User: The target is a bacterial NTP pyrophosphohydrolase MazG-like domain-containing protein.

Target sequence: MTKLEEEIEELKEALLLGEKEKAKDELGDILFVLVNLSRFLKVHPEKALSRTIRKFKTRFRYVEKRLQSMGKSFEQSNLAEMDGLWEEAKARSKRKARGAKAS

Starting minibinder sequence: QSSSEREAEALASLARELAKNGEVDLAVPILELADAIEDGDPEAVATPIENILLVAALFAEPGDDPEDRRMREFLRLRSERRFERLNS

Modelled complex:
Amino acid sequence: MTKLEEEIEELKEALLLGEKEKAKDELGDILFVLVNLSRFLKVHPEKALSRTIRKFKTRFRYVEKRLQSMGKSFEQSNLAEMDGLWEEAKARSKRKARGAKAS
Amino acid sequence: QSSSEREAEALASLARELAKNGEVDLAVPILELADAIEDGDPEAVATPIENILLVAALFAEPGDDPEDRRMREFLRLRSERRFERLNS
């Protein structure tokens, strides 16, 4: 049994017993294992997480602004609309990374 | 059954238990990670892992800033709707 399997079983047991704070601690252990499995975070884990958070915030602000221009809250939207706007935000980020006129 | 297949099954089972306990924000990227591992696509694992870390960061230190609350609500609404789709 791998470390990941062991930690998952511990979390499932905590959830079954209703031990929510213990379940959060076990989830932290699983997250740590997952970070170690991902080689993209091994050099600067704090910087990689910061970039992920920054990407999320940038895309979120774009989606929110687009929905506001339509007179909508998130509750008044749907998955297809929010996912479409999210993909628009991703595409804008890629064009800026390669330049405004990439063909 | 290989080690990767057991890990994918454990992650998928965990995602379903998390969703039953109201942790759908985390359940979605965990289920996506399980799918990526099951498919054997090493390039597909990075995005689910980043999203797991994002959820952990957004909810570990929740701020009072109204934007942070709107970000968490946006994530939760999308996650509820996506989990229903992924688990169907």

All structures and binding effects here are model predictions, and experiments might show something different.

The first design combines p.Leu26Ser, p.Ala57Arg and p.Leu75Arg. Binder Leu26 rests on target Leu27, Ala57 meets target Leu49 and Ile53, and Leu75 grazes target Phe56. Would this tighten or loosen the predicted grip?

Model: Loosen it greatly, with no reliable binding pose found. All three mutations put polar or charged groups against hydrophobic surface, a plausible cause, though their effects cannot be separated. The starting design remains the reference.

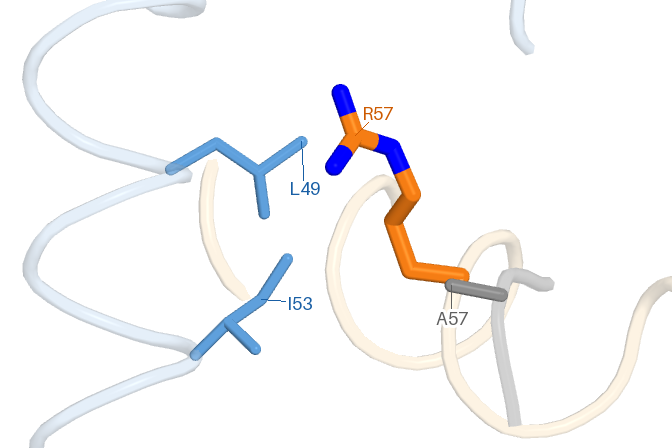
Binder p.Ala57Arg beside target Leu49 and Ile53, with the old side chain gray, the new one orange and target residues blue. The close-ups each come from a single predicted structure, whose polar contacts are dashed; the description keeps to bonds found in a majority of the models.

User: Next come p.Leu11Ser, p.Glu17Leu and p.Leu58Ile. Binder Leu11 contacts target Ile8, Glu17 brushes target Leu15, and Leu58 lies against target Phe56. Is this expected to be affinity-enhancing or affinity-reducing?

Model: Expected to be reducing, and the pose is uncertain. Serine gives up hydrophobic bulk and isoleucine branches closer to the backbone, so either might spoil the fit. The reference stands.

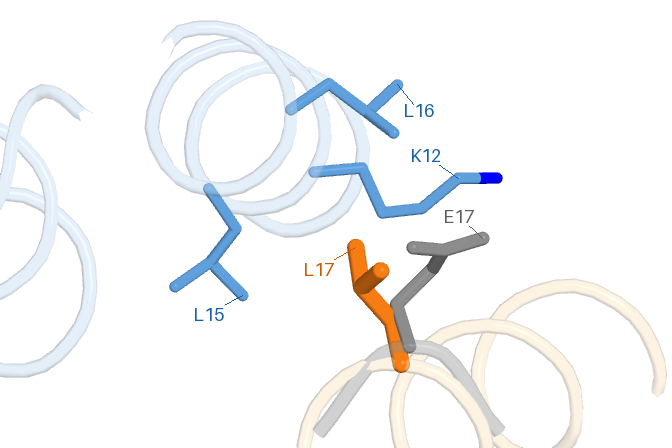
Binder p.Glu17Leu near target Lys12, Leu15 and Leu16.

User: Binder Ser3, in helix 1, just reaches target Thr2, while Pro42 and Val45, in helix 3, have no stable contacts. Verdict on p.Ser3Glu, p.Pro42Arg and p.Val45Ile?

Model: Beneficial, by prediction. Glu3 settles against target Thr2, and Arg42 and Ile45 both reach target Leu41, although some other helix 3 contacts drop away. The longer side chains probably cover more of the target. This design becomes the reference, with all three mutations.

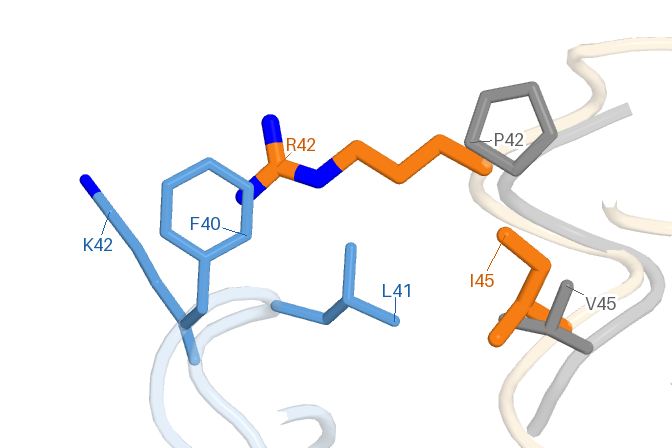
Binder p.Pro42Arg and p.Val45Ile near target Phe40, Leu41 and Lys42.

User: With binder Arg42 now against target Leu41, is p.Arg42Phe likely to be harmful to binding?

Model: Yes, likely harmful. Phe42 only skims target Leu41. Arginine's flexible chain may lie along that leucine in a way a rigid ring cannot, so Arg42 stays.

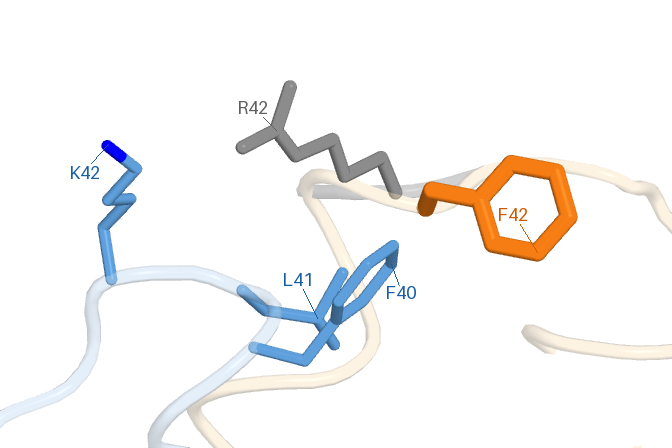
Binder p.Arg42Phe near target Phe40, Leu41 and Lys42.

User: Binder Leu11 touches target Leu4 and Ile8, and Ser13 hydrogen-bonds to target Lys12. Binder Phe74, in helix 4, sits among target Phe56, Phe60, Val63, Phe74, Met82 and Trp86. Would p.Leu11Ala, p.Ser13Glu and p.Phe74Leu tighten or loosen the modelled grip?

Model: Loosen it sharply. Glu13 forms a salt bridge with target Lys12, but Ala11 keeps only a faint touch on target Ile8, and Leu74 loses target Phe56 and Val63. Shrinking two hydrophobic side chains probably costs more than the charge pair returns. None is kept.

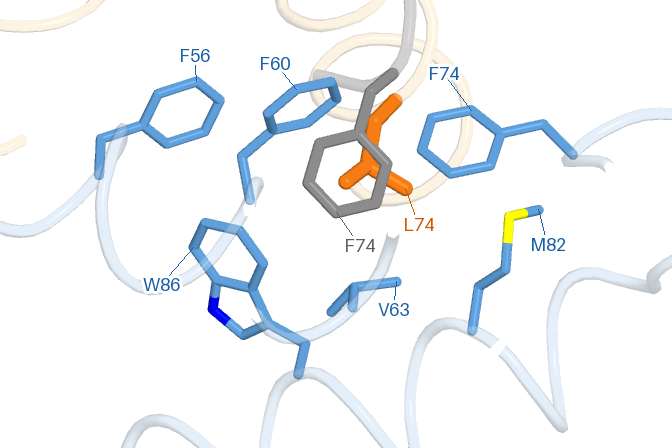
Binder p.Phe74Leu among target Phe56, Phe60, Val63, Phe74, Met82 and Trp86.

User: In the reference, binder Asn21 lightly touches target Leu15. Is p.Asn21Ser expected to enhance or reduce affinity?

Model: Expected to do neither. Ser21 has no lasting contact, and contacts along helix 3 reshuffle a little. The original touch seems to contribute little, and the reference keeps Asn21.

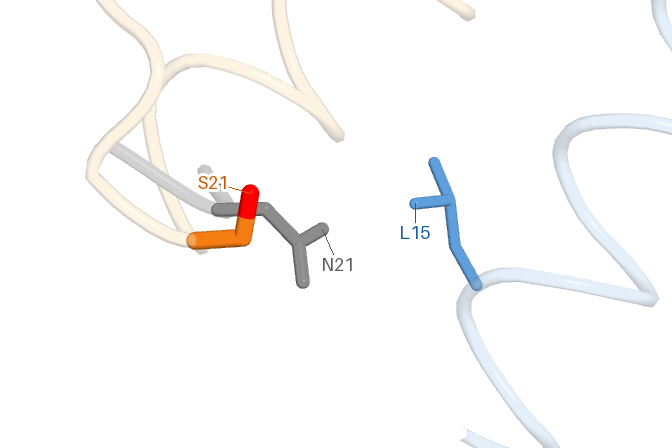
Binder p.Asn21Ser near target Leu15.

User: Binder Glu7 hydrogen-bonds to target Thr2 and touches target Leu4. Leu54 lies on target Thr52, Ile53 and Phe56, and Arg78 pairs with target Asp83 beside Trp86. Verdict on p.Glu7Asp, p.Leu54Trp and p.Arg78Lys?

Model: Strongly detrimental in the prediction, which yields no trustworthy pose. Aspartate and lysine preserve charge but alter reach and geometry, while tryptophan may be too bulky. Any of them could be responsible, and all are dropped.

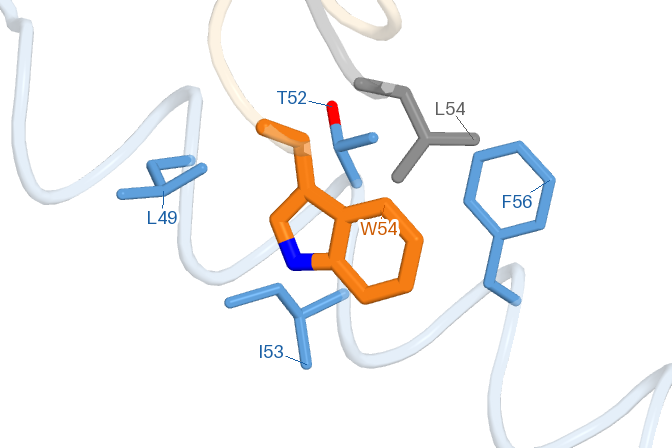
Binder p.Leu54Trp beside target Leu49, Thr52, Ile53 and Phe56.

User: Is p.Glu7Val alone, at that binder position beside target Thr2 and Leu4, likely to harm binding?

Model: Yes, likely harmful. Val7 meets target Met1 and Glu5 instead, and binder Leu11 loses target Leu4. Valine cannot make the side-chain hydrogen bond to target Thr2, which may help position helix 1. Glu7 stays.

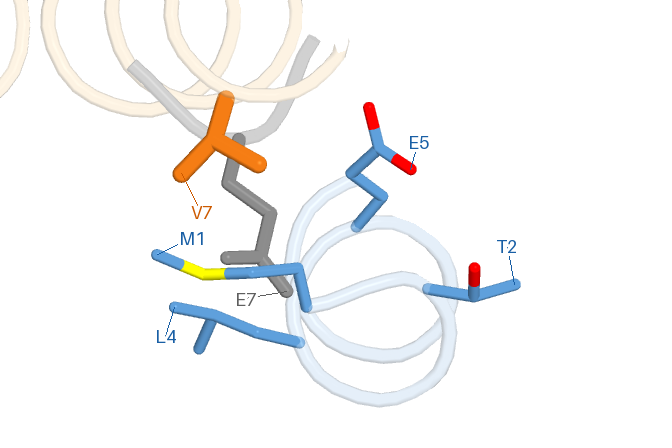
Binder p.Glu7Val near target Met1, Thr2, Leu4 and Glu5.

User: Binder Leu18 grazes target Leu15, Ile45 contacts target Leu41, and Arg82 leans on target Leu79. Would p.Leu18Thr, p.Ile45Val and p.Arg82Lys tighten or loosen the computed grip?

Model: Loosen it. Thr18 loses steady contact, Val45 merely brushes target Ser38 and Leu41, and Lys82 hardly reaches target Leu79. Each replacement is smaller, so modest packing losses may add up. The reference is unchanged.

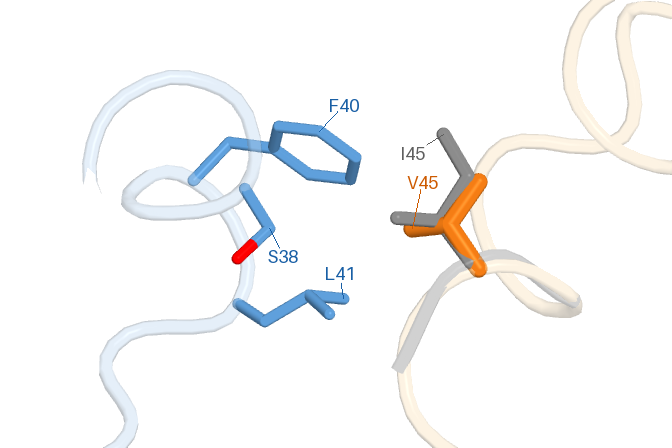
Binder p.Ile45Val near target Ser38, Phe40 and Leu41.

User: Binder Glu7 bonds to target Thr2, Glu67 forms a salt bridge with target Arg61, and Phe74 occupies the target's aromatic pocket. Are p.Glu7Lys, p.Glu67Asp and p.Phe74Ser together expected to enhance or reduce affinity?

Model: Expected to reduce it severely, leaving no dependable pose. Serine would leave the pocket largely empty, but the charge reversal at 7 and the shorter acid at 67 may also contribute. None carries forward.

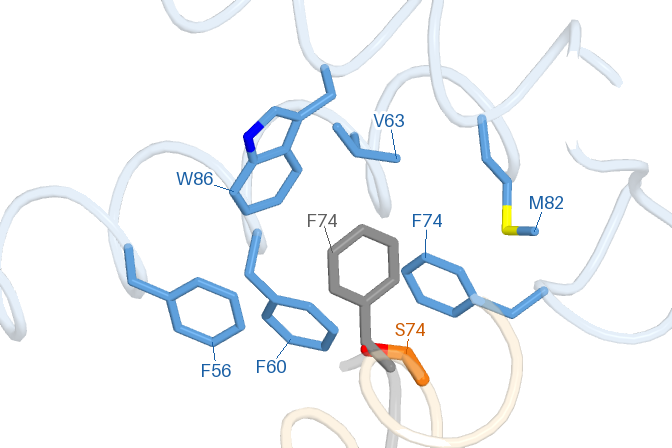
Binder p.Phe74Ser among target Phe56, Phe60, Val63, Phe74, Met82 and Trp86.

User: Binder Arg42 touches target Leu41, Ile49 touches target Ser38, and Glu67 pairs with target Arg61. Verdict on p.Arg42Glu, p.Ile49Val and p.Glu67Ser?

Model: Predicted to be detrimental. Glu42 only grazes target Arg39, Val49 shifts to target Phe40, and Ser67 hydrogen-bonds to target Glu64. These contacts probably do not make up for the lost salt bridge and leucine contact, so the reference holds.

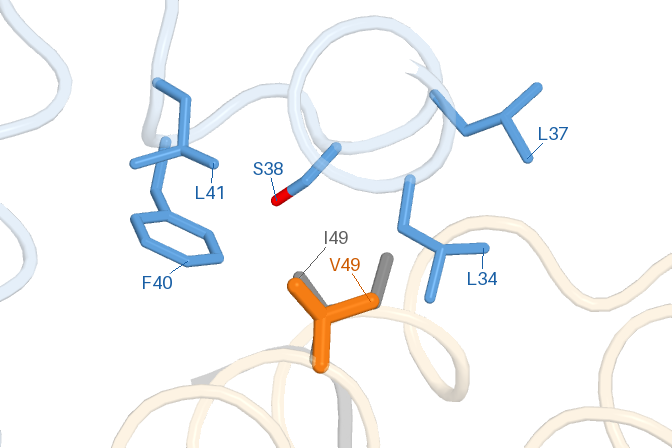
Binder p.Ile49Val near target Leu34, Leu37, Ser38, Phe40 and Leu41.

User: Binder Ala46 is just within reach of target Val43, Ile49 meets target Ser38, and Glu73 sits near the like charge of target Glu75. Is combining p.Ala46Ile, p.Ile49Ser and p.Glu73Asn likely to harm binding?

Model: Yes, likely harmful. Ile46 gains target Phe40 and Asn73 hydrogen-bonds to target Glu75, but Ser49 hardly touches target Ser38, and helix 1 loses contacts, including the Glu7 hydrogen bond. Those losses may outweigh the local gains. The design is set aside.

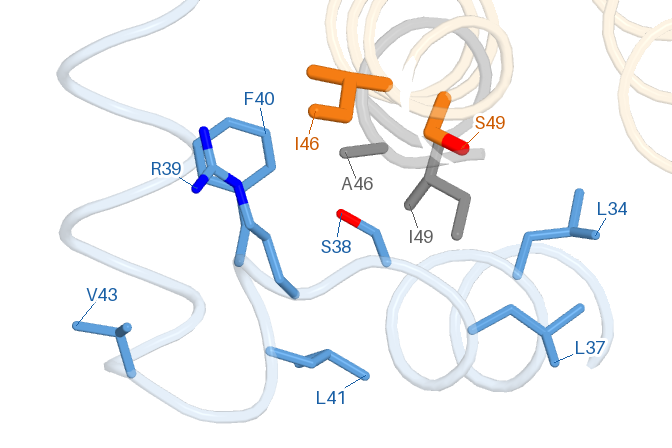
Binder p.Ile49Ser and p.Ala46Ile near target Leu34, Leu37, Ser38, Arg39, Phe40, Leu41 and Val43.

User: Binder Leu11 covers target Leu4 and Ile8, Leu58 contacts target Phe56, and Arg70 makes a salt bridge with target Glu64. Would p.Leu11Asp, p.Leu58Ile and p.Arg70Ile tighten or loosen the predicted grip?

Model: Loosen it drastically, with no convincing pose. Aspartate brings charge to a hydrophobic patch, Ile70 cannot form a salt bridge, and Ile58 changes shape beside an aromatic ring. All are plausible costs, and none is retained.

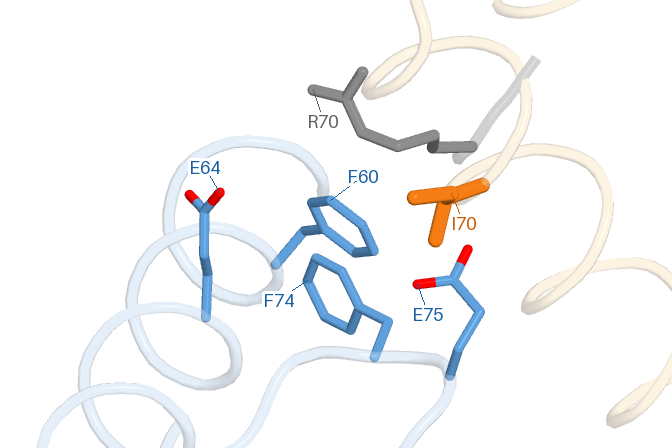
Binder p.Arg70Ile near target Phe60, Glu64, Phe74 and Glu75.

User: Is p.Leu58Ala by itself, where the binder's leucine meets target Phe56, expected to be affinity-enhancing or affinity-reducing?

Model: Expected to be strongly reducing, and the pose becomes unreliable. That one contact hardly explains so large an effect; the leucine may also support the binder's own fold. Both designs with isoleucine here also lacked a reliable pose, though they carried other mutations. Leu58 stays.

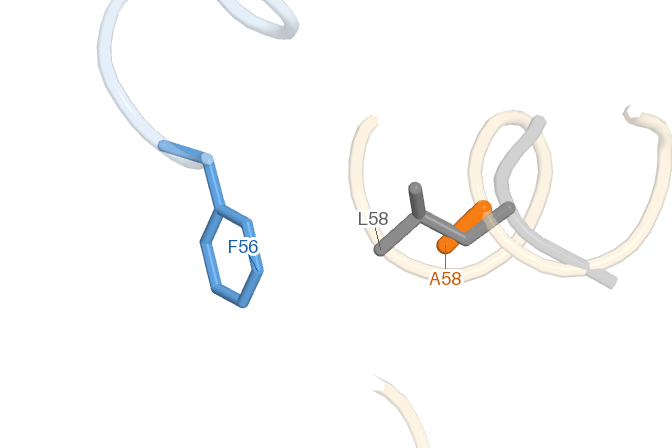
Binder p.Leu58Ala beside target Phe56.

User: Binder Ala10 contacts target Ile8, Leu14 contacts target Ile8 and Leu11, and Phe74 fills the aromatic pocket. Verdict on p.Ala10Glu, p.Leu14Asn and p.Phe74Trp?

Model: Detrimental, as modelled, and the pose shifts. Trp74 keeps the same target neighbours as phenylalanine, while Glu10 and Asn14 make no stable contact. That suggests trouble from polar groups on helix 1's hydrophobic face, without showing that tryptophan is harmless. The reference remains.

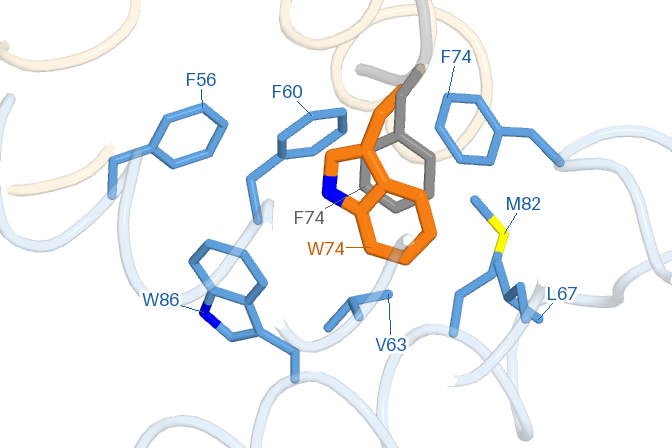
Binder p.Phe74Trp among target Phe56, Phe60, Val63, Leu67, Phe74, Met82 and Trp86, with the old binder laid onto the new pose.

User: Binder Leu14 rests on target Ile8 and Leu11, Arg42 meets target Leu41, and Arg85 skims target Leu79 and Asp83. Is combining p.Leu14Met, p.Arg42Phe and p.Arg85Leu likely to harm binding?

Model: Yes, likely very harmful. Leu85 gains firmer contact with target Leu79, but Met14 and Phe42 hold no steady contacts, and binder Glu7 lets go of target Thr2. Phe42 was already unfavorable alone, and a loosened helix 1 may add to the cost. All three are discarded.

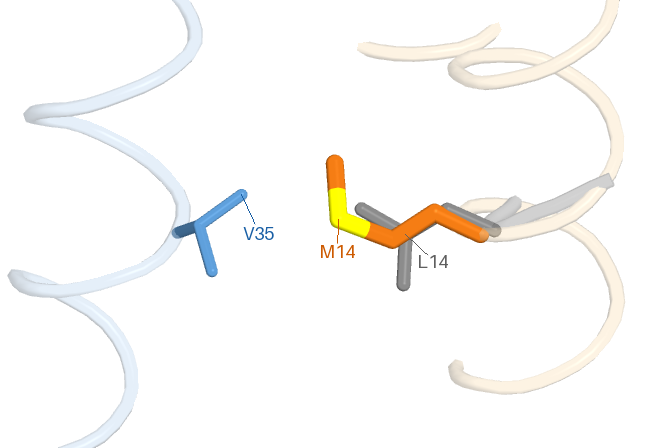
Binder p.Leu14Met with target Val35, the old binder laid onto the new pose.

User: Binder Ile30, in helix 2, has no consistent contact with the target. Would p.Ile30Phe tighten or loosen the modelled grip?

Model: Tighten it greatly. Phe30 reaches target Leu27, Ile30 and Leu34, while binder Ile49 and Glu50 take over contact with target Leu41 from Ile45. The larger ring probably fills a hydrophobic gap that isoleucine could not span. This is the new reference.

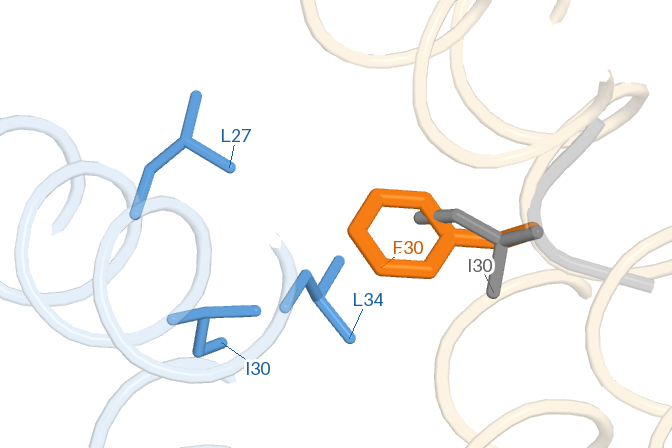
Binder p.Ile30Phe beside target Leu27, Ile30 and Leu34.

User: Binder Glu50 now touches target Leu41, Leu54 touches target Ile53 and Phe56, and Leu75 touches target Phe56. Are p.Glu50Ile, p.Leu54Phe and p.Leu75His together expected to enhance or reduce affinity?

Model: Expected to enhance it. Ile50 lies against target Pro45 and Ala48, Phe54 adds target Thr52 to leucine's contacts, and His75 keeps target Phe56, though Phe30 loses target Leu34. Fuller hydrophobic coverage by helix 3 is a likely reason, but no single mutation can be credited. All three enter the reference.

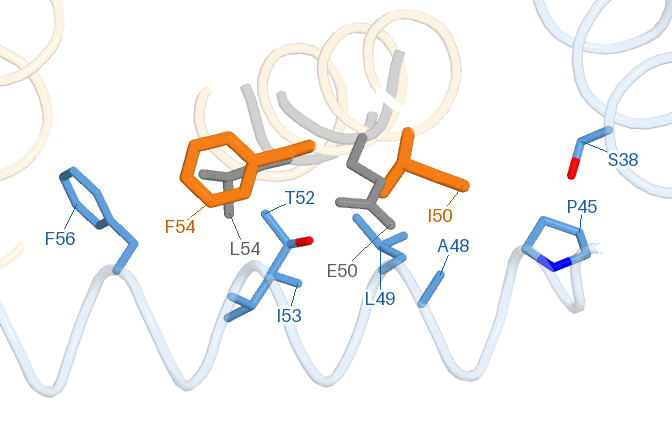
Binder p.Leu54Phe and p.Glu50Ile near target Ser38, Pro45, Ala48, Leu49, Thr52, Ile53 and Phe56.

User: Which design is best overall, and what does this target want from a binder?

Model: That last one, which has a confidently modelled interface and is predicted to bind far better than the start. It carries p.Ser3Glu, p.Ile30Phe, p.Pro42Arg, p.Val45Ile, p.Glu50Ile, p.Leu54Phe and p.Leu75His.

Final sequence: QSESEREAEALASLARELAKNGEVDLAVPFLELADAIEDGDREAIATPIINILFVAALFAEPGDDPEDRRMREFHRLRSERRFERLNS

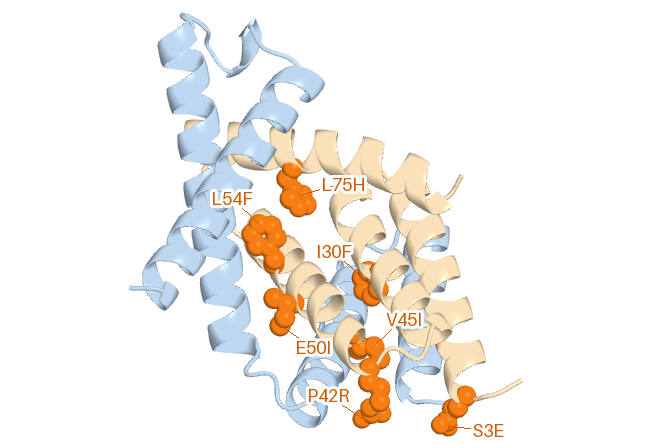
The final complex, target pale blue and binder pale orange, with side chains that differ from the start as orange spheres.

The predictions favor broad hydrophobic coverage. Single mutations give the clearest evidence on the binder: phenylalanine at 30, facing target Leu27 and Ile30; leucine at 58, even though it has no steady contact in the final model; glutamate at 7, bonding to target Thr2; and arginine over phenylalanine at 42.

Combined mutations suggest keeping binder Leu11 and Leu14 against target Ile8, isoleucines at 45, 49 and 50 along the stretch from target Leu34 to Ala48, Phe54 beside target Phe56, and an aromatic ring at 74 in the pocket lined by target Phe60 and Trp86. Binder Glu67, Arg70 and Arg78 supply complementary charges for target Arg61, Glu64 and Asp83.

The predictions disfavor shrinking the hydrophobic anchors or putting charged and small polar groups on those faces, and a new salt bridge or hydrogen bond elsewhere does not appear to compensate.